The target was a bacterial enzyme of the catechol 2,3-dioxygenase-like lactoylglutathione lyase family.

Target sequence: MIDHIGLTVADYARSRDFYARALEPLGYRMVMEVTLEETGGHYQGAGFGDRKPYFWIGSGGDGKAPTTPMHVAFVAQRRAAVDAFHAAALAAGARDNGAPGLRPEYHADYYGAFVIDPDGHNIEAVCHLPEDASR

Starting binder sequence: GNHNLSSEEIEDEVEKDIEDYIKEKKGKKVSLEEIKKEARKMLAKVNNRFEFFHLLAEFLREAVQNGIITKKEAQEIFGELSKEGEKLPQ

A model of the two together, with the target as the first chain:
Amino acid sequence: MIDHIGLTVADYARSRDFYARALEPLGYRMVMEVTLEETGGHYQGAGFGDRKPYFWIGSGGDGKAPTTPMHVAFVAQRRAAVDAFHAAALAAGARDNGAPGLRPEYHADYYGAFVIDPDGHNIEAVCHLPEDASR
Amino acid sequence: GNHNLSSEEIEDEVEKDIEDYIKEKKGKKVSLEEIKKEARKMLAKVNNRFEFFHLLAEFLREAVQNGIITKKEAQEIFGELSKEGEKLPQ
Repeated sequence: MIDHIGLTVADYARSRDFYARALEPLGYRMVMEVTLEETGGHYQGAGFGDRKPYFWIGSGGDGKAPTTPMHVAFVAQRRAAVDAFHAAALAAGARDNGAPGLRPEYHADYYGAFVIDPDGHNIEAVCHLPEDASR
Repeated sequence: GNHNLSSEEIEDEVEKDIEDYIKEKKGKKVSLEEIKKEARKMLAKVNNRFEFFHLLAEFLREAVQNGIITKKEAQEIFGELSKEGEKLPQ
């Protein structure tokens, strides 16, 4: 399993608010935050996860350019969570990159949704469970 | 060794070191040079940029909350030591 993933983001406030809203239906919460105020303007960042952060975003102070666009897929426990992820992400300002639905070219129960985040990343939620099991 | 520790395991170890130091120094003023030296010691095993920044901030936040340094001193220390974390991978 992946231990963690981290993104340097262009607009921290925008990305923080986006991921807080988009990942909430998947059971992720902002579990850590460091503010510009407490660091004297040098860094700000957030960690998202269930109890410990597995997905980090940050900006400021370190001279790093925003992370080049990449693809990240989050596992969803239910098809309804995939639907809710997509709706929440669009409401938070993401661009649609694939409405919730079956992707039988991958496998019969593959149910996924895709959005483009504020920095151009392709963010997916996917449920692998049959419809009856994913209710 | 420490090269095989997960980010969670490294975090737990550093957080315990922070807790132990704060308990020892609670309510006692400590020089900026001592705080920087202790921070470097605690964070030496950290190999992840985001974890470095967040553990440094946690240490300094606890130090401020417990009367060991001021908020302005914490901001200055963060600015100086964050340069060391910039060299770490994401």

All structures here were modeled, so every effect on binding is a prediction rather than a measurement.

## Design 1

The binder mutations L32I and E86Q left predicted binding about the same, and the parent was kept. Position 32, in helix 2, had no steady target contact either way. In helix 4, glutamine still packed against target G61 and D62, while its hydrogen bond moved from the backbone of D62 to that of G61.

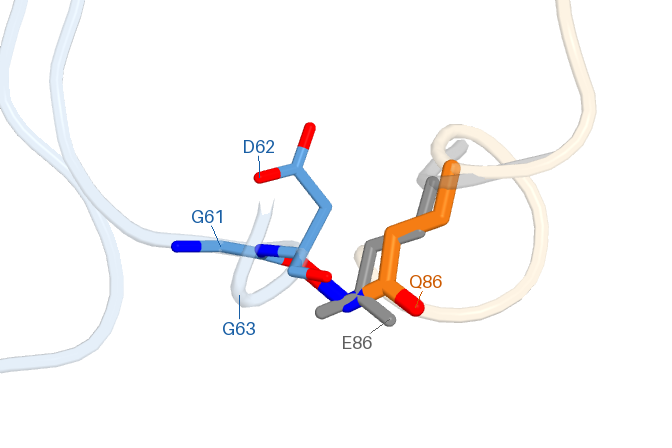
E86Q near target G61 and D62, with the old side chain gray, the new one orange and target residues blue. In every panel, a dashed line is a polar contact in that particular model; some don't hold up in repeat predictions, and the text doesn't count them.

## Design 2

With E15Y, R61N and Q75R, the binder underperformed badly in silico. No reliable binding arrangement emerged. In the parent, E15 and R61 formed salt bridges with target K52 and E38, respectively, and Q75 hydrogen-bonded to the target's E37 backbone. Removing both charged partners may have been costly.

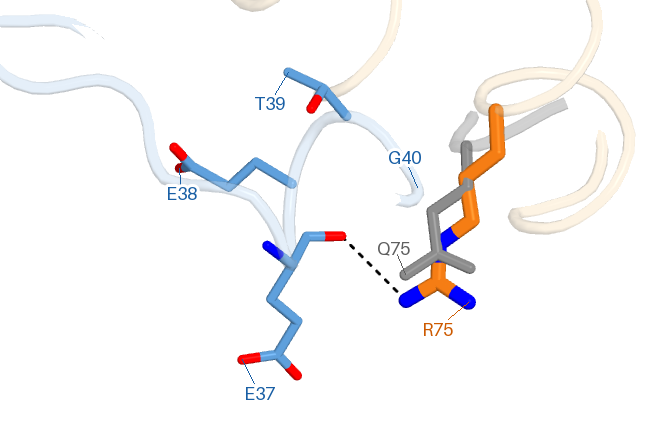
Q75R beside target E37, E38, T39 and G40.

## Design 3

R49K, E51M, H54F and E58Y, all in helix 3, produced no clear predicted change and were not retained. K49 lacked arginine's salt bridge to target D62, and neither M51 nor Y58 made steady contact. F54 packed against target M32, V34 and W56 but could not make histidine's hydrogen bond to Y43. That bond thus seemed dispensable in this combination.

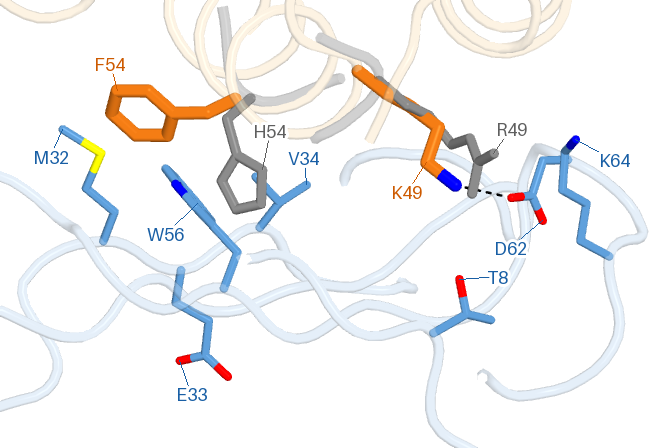
H54F and R49K with target residues including M32, V34, W56 and D62.

## Design 4

Combining R61I, K71N and E86A gave a large predicted loss, and the complex could not be modeled confidently. The mutations removed the positive charges that had paired with target E38 and E37, along with a hydrogen bond to its D62 backbone. Stripping both partners from that acidic helix was a plausible cause.

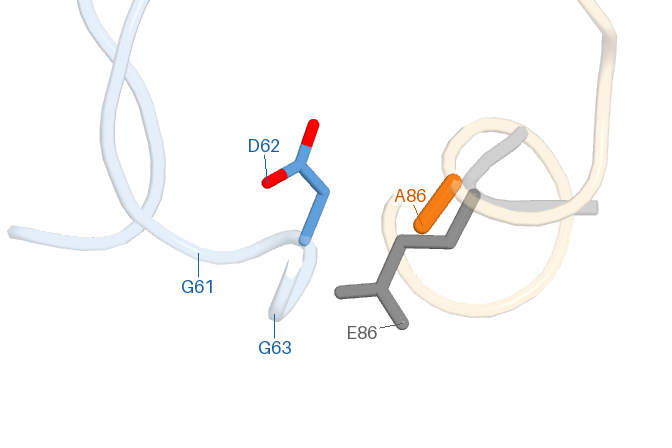
E86A, laid onto the parent's pose, near target G61, D62 and G63.

## Design 5

N48D with F53L performed on a par with the parent in silico and was set aside. D48, in the loop before helix 3, preserved the hydrogen bond to target H4. L53 still packed against target Y43, suggesting that this contact did not require an aromatic ring.

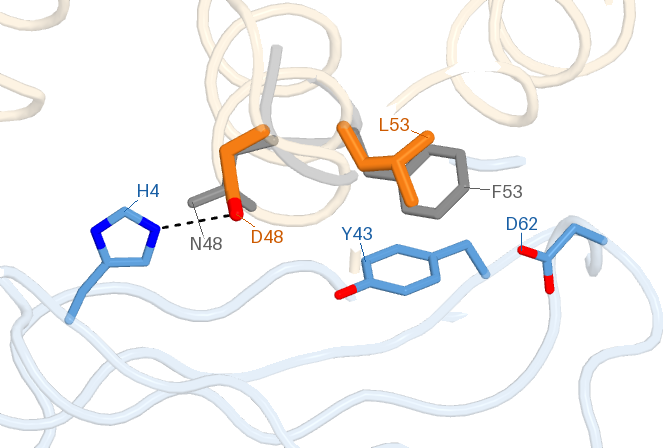
N48D and F53L with target H4, Y43 and D62.

## Design 6

F53K, R61Q and S82D made a poorer predicted binder. K53 still lay against target Y43, while D82 lost serine's faint contact with target H42. Neutral Q61 reached target E38 but gave up both the salt bridge and the hydrogen bond to the E33 backbone, which probably contributed.

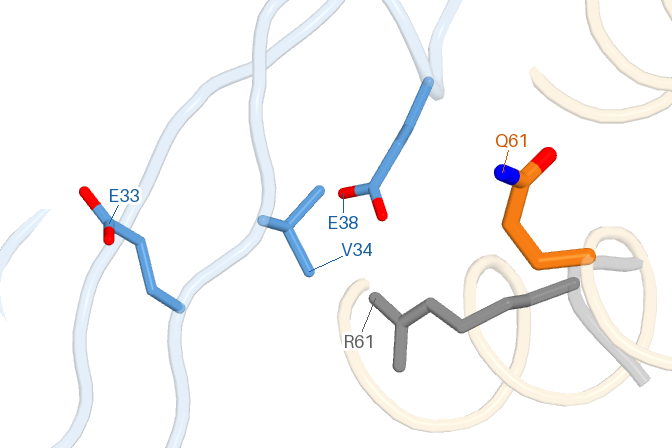
R61Q near target E33, V34 and E38.

## Design 7

A large predicted loss followed N48R, H54F, K71I and Q90K. R48 and K90 maintained hydrogen bonds to target H4 and T8, respectively. F54 packed only against target M32 and W56, and I71 could not form lysine's salt bridge to target E37. Since design 3 had tolerated H54F, the missing charge at 71 was the stronger suspect.

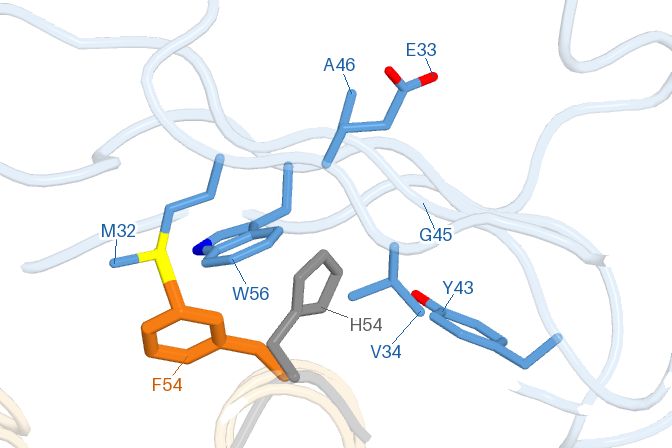
H54F among target residues including M32, V34, Y43 and W56.

## Design 8

The variant carrying L5M, E11Q and N48S outperformed the parent in silico and replaced it. In helix 1, Q11 traded a salt bridge with target K52 for packing against it and a hydrogen bond to the target's P53 backbone. Nearby, binder D12 gained a salt bridge to target R51. S48 touched target H4 without the former hydrogen bond, and M5 made no steady contact. The helix 1 rearrangement may have helped, but no mutation was tested alone.

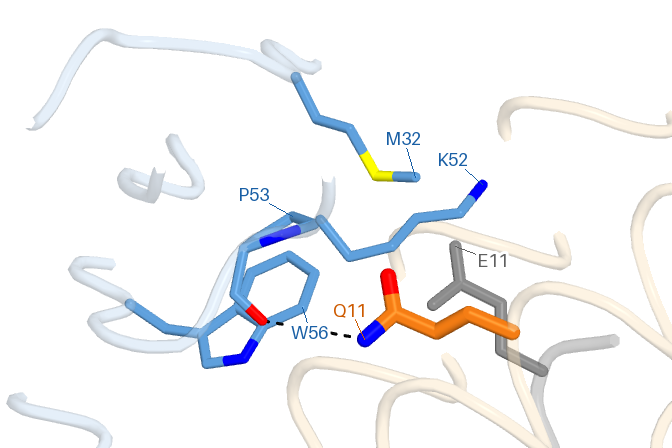
E11Q near target M32, K52, P53 and W56.

## Design 9

F50S, F53W, K71R and Q90W yielded a much poorer predicted binder. F50, in helix 3, had covered target G6, L7, Y43, W56, I57 and G58, whereas the small, polar serine reached only W56. Vacating this largely nonpolar patch was probably costly. R71 also barely reached target E37. W53 extended its packing to target G61 and D62, while W90 only grazed the surface.

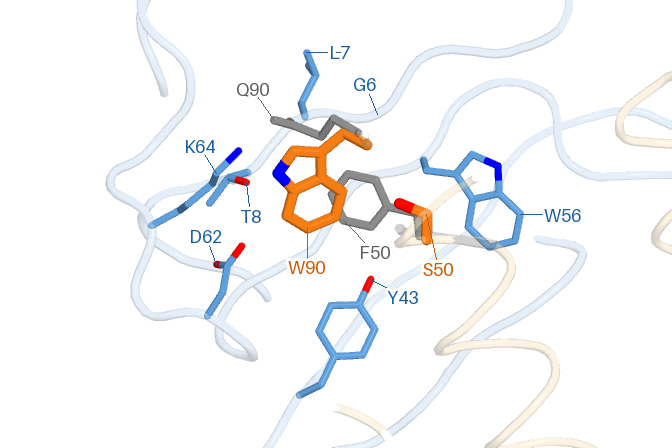
F50S and Q90W with target residues including G6, L7, T8, Y43 and W56.

## Design 10

The pair A57Y and E86D underperformed by a wide margin in silico. Y57, in helix 3, kept alanine's contact with target V34 and added a hydrogen bond to E38. However, binder R61 and K71 lost their salt bridges to target E38 and E37, suggesting that the bulky ring disturbed them. The shorter D86 packed against target G61 but no longer D62.

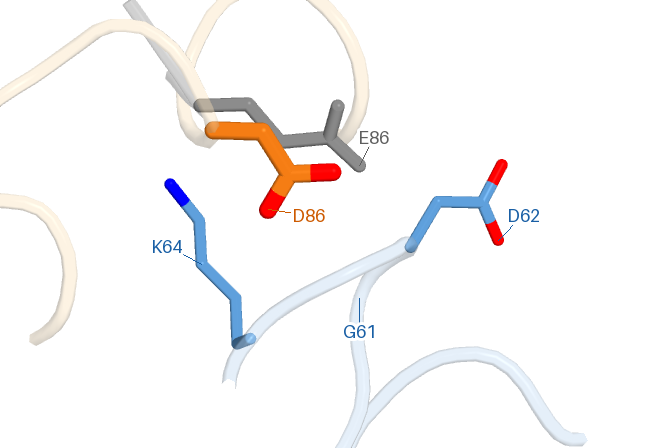
E86D near target G61, D62 and K64.

## Design 11

E51A, R61K, Q75R and K87S brought a predicted loss. A51 removed a negative charge near target D3 but scarcely touched W56. K61 kept the salt bridge to target E38 without arginine's hydrogen bond to the E33 backbone. R75 added a salt bridge to target E37, and position 87 stayed out of contact. Evidently, an extra charge pair did not guarantee a gain.

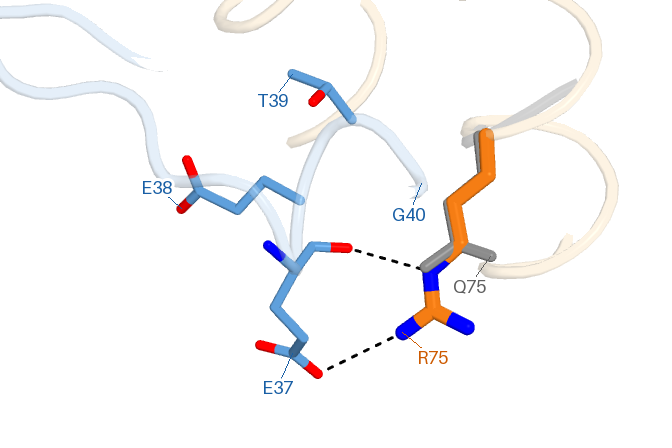
Q75R with target E37, E38, T39 and G40.

## Design 12

R49K, E51L, F53L and E86Q gave a predicted gain, and this design became the parent. K49 held the salt bridge to target D62, now without the close approach to positively charged K64. L51 packed against target W56 without placing an acid near D3. L53 stayed on target Y43, and Q86 hydrogen-bonded to the target's G60 backbone. Relief of like-charge repulsion was a plausible explanation. Only E51L had not appeared in an earlier, neutral design, but the background had also changed.

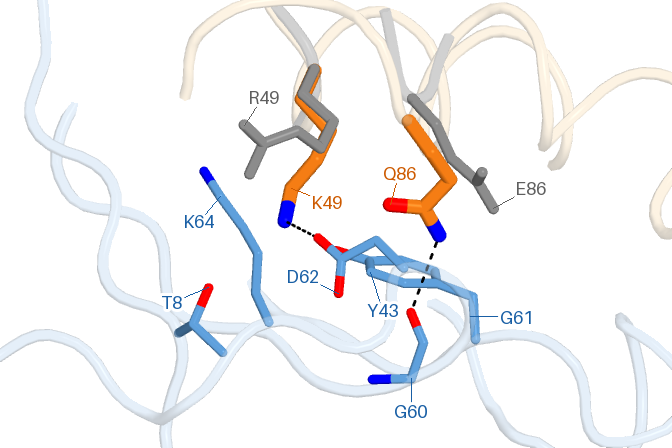
E86Q and R49K near target residues including T8, G60, D62 and K64.

## Design 13

With Q11L, H54Y, F78L and E84F, the design was a far poorer predicted binder. The larger Y54 lost the hydrogen bond to target Y43 and the packing against V34, G45 and A46. In helix 4, L78 no longer reached target H42. L11 added contact with target M32, and F84 made no steady contact. A looser fit at 54 and 78 may have outweighed the additions.

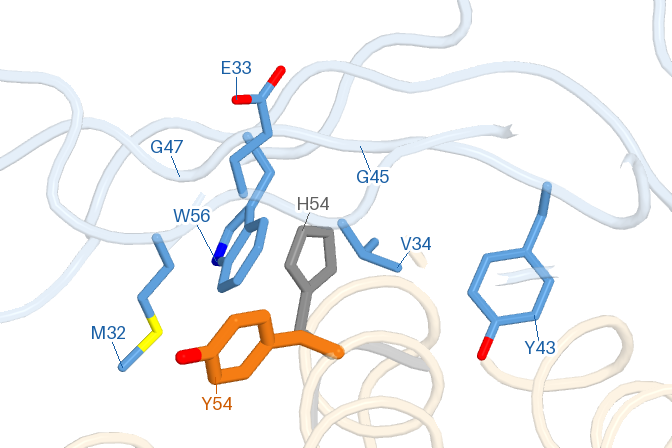
H54Y among target residues including M32, E33, V34, Y43 and W56.

## Design 14

S6T together with Q75L underperformed in silico. Position 6, in the N-terminal loop, only brushed target D3 either way. L75, in helix 4, packed against target E38 and T39, but its nonpolar side chain could not hydrogen-bond to the E37 backbone, the likelier source of the loss.

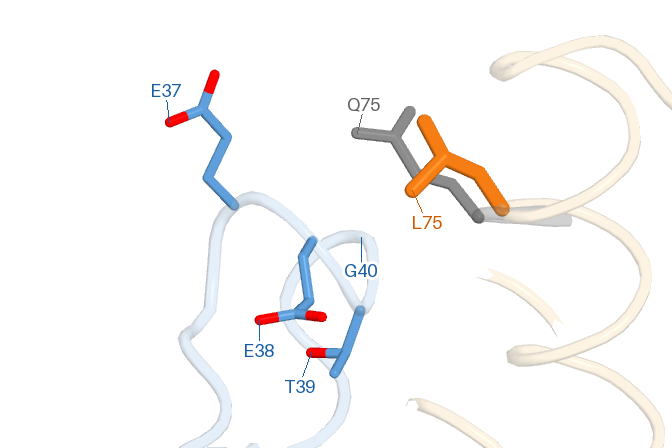
Q75L beside target E37, E38, T39 and G40.

## Design 15

E8A and Q90N produced a better predicted binder, which was carried forward. A8, in helix 1, still packed against target K52 but gave up a salt bridge to R51. At the C-terminus, the shorter N90 kept hydrogen bonds to target H4 and the G6 backbone, and exchanged one to T8 for packing against G6. The contacts did not clearly explain the gain.

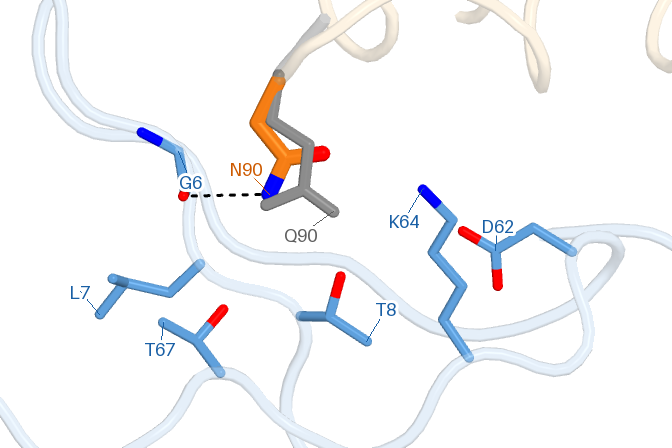
Q90N near target residues including G6, L7, T8 and T67.

## Design 16

E15D and F78V resulted in a large predicted loss. Position 15, in helix 1, was only in light contact with target K52 before and after. V78 kept target T39 and H42 but lost Y43, and binder Q75 slipped off T39. Valine was probably too small to span this surface.

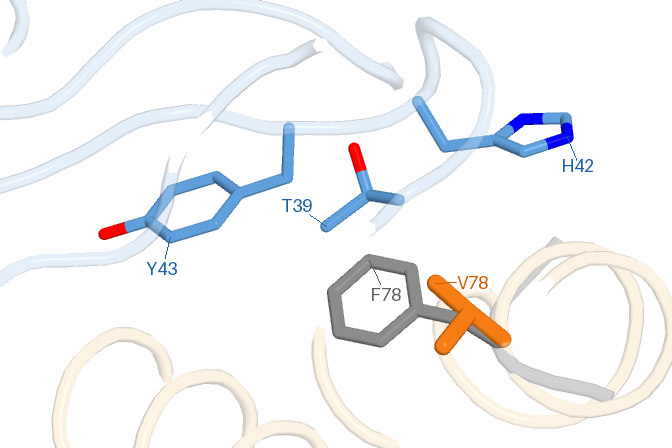
F78V beside target T39, H42 and Y43.

## Design 17

Introducing D12F, E15L, L51A and N90S made the binder underperform markedly in silico. F12 lost the salt bridge to target K52, and neither it nor L15 made steady contact. A51 barely reached target W56, while S90 kept its backbone hydrogen bond to target H4 but lost G6. Several losses probably added up.

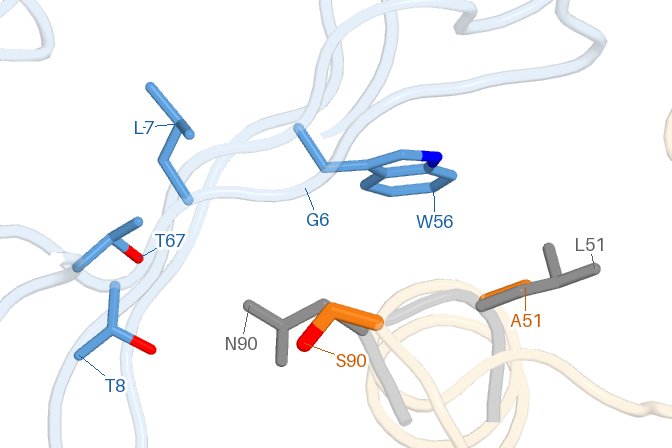
N90S and L51A with target residues including G6, T8 and W56.

## What the predictions favor

Design 15 was the best overall and far outperformed the starting binder in silico. It carried L5M, E8A, E11Q, N48S, R49K, E51L, F53L, E86Q and Q90N.

Final binder sequence: GNHNMSSAEIQDEVEKDIEDYIKEKKGKKVSLEEIKKEARKMLAKVNSKFLFLHLLAEFLREAVQNGIITKKEAQEIFGELSKEGQKLPN

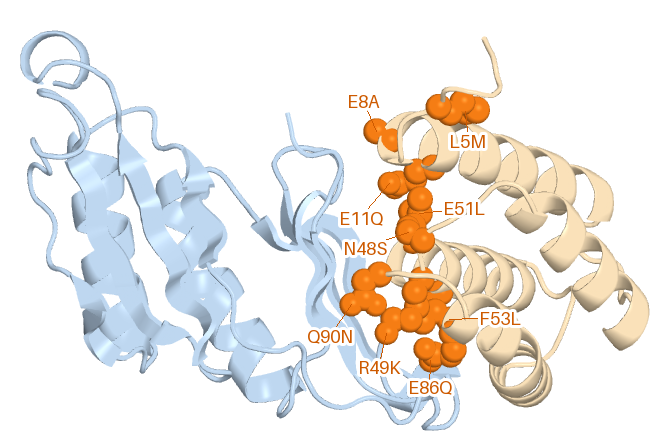
The final complex, with the target pale blue, the binder pale orange and side chains that differ from the start as orange spheres.

Because mutations came in groups, the preferences at single positions are inferences. The predictions favor a packed core, with binder F50 on the target's strands around W56, F78 spanning target T39, H42 and Y43, and leucines at 51 and 53 against target W56 and Y43. Histidine fitted broadly at binder position 54, although phenylalanine was tolerated once.

Around that core, the models favor complementary charges: binder R61 and K71 with target E38 and E37, K49 with target D62, and D12 with target K52. Even the conservative replacements at 61 and 71 lost contacts. Amide side chains at binder positions 75, 86 and 90 suited the target's backbone at E37, G60 and G6, respectively.

The predictions argue against shrinking binder F50 or F78, using alanine at 51, adding bulk at 57, or removing the positive charges at 61 and 71. Every design that replaced binder E15 also fared much worse in silico, although its final contacts did not show why.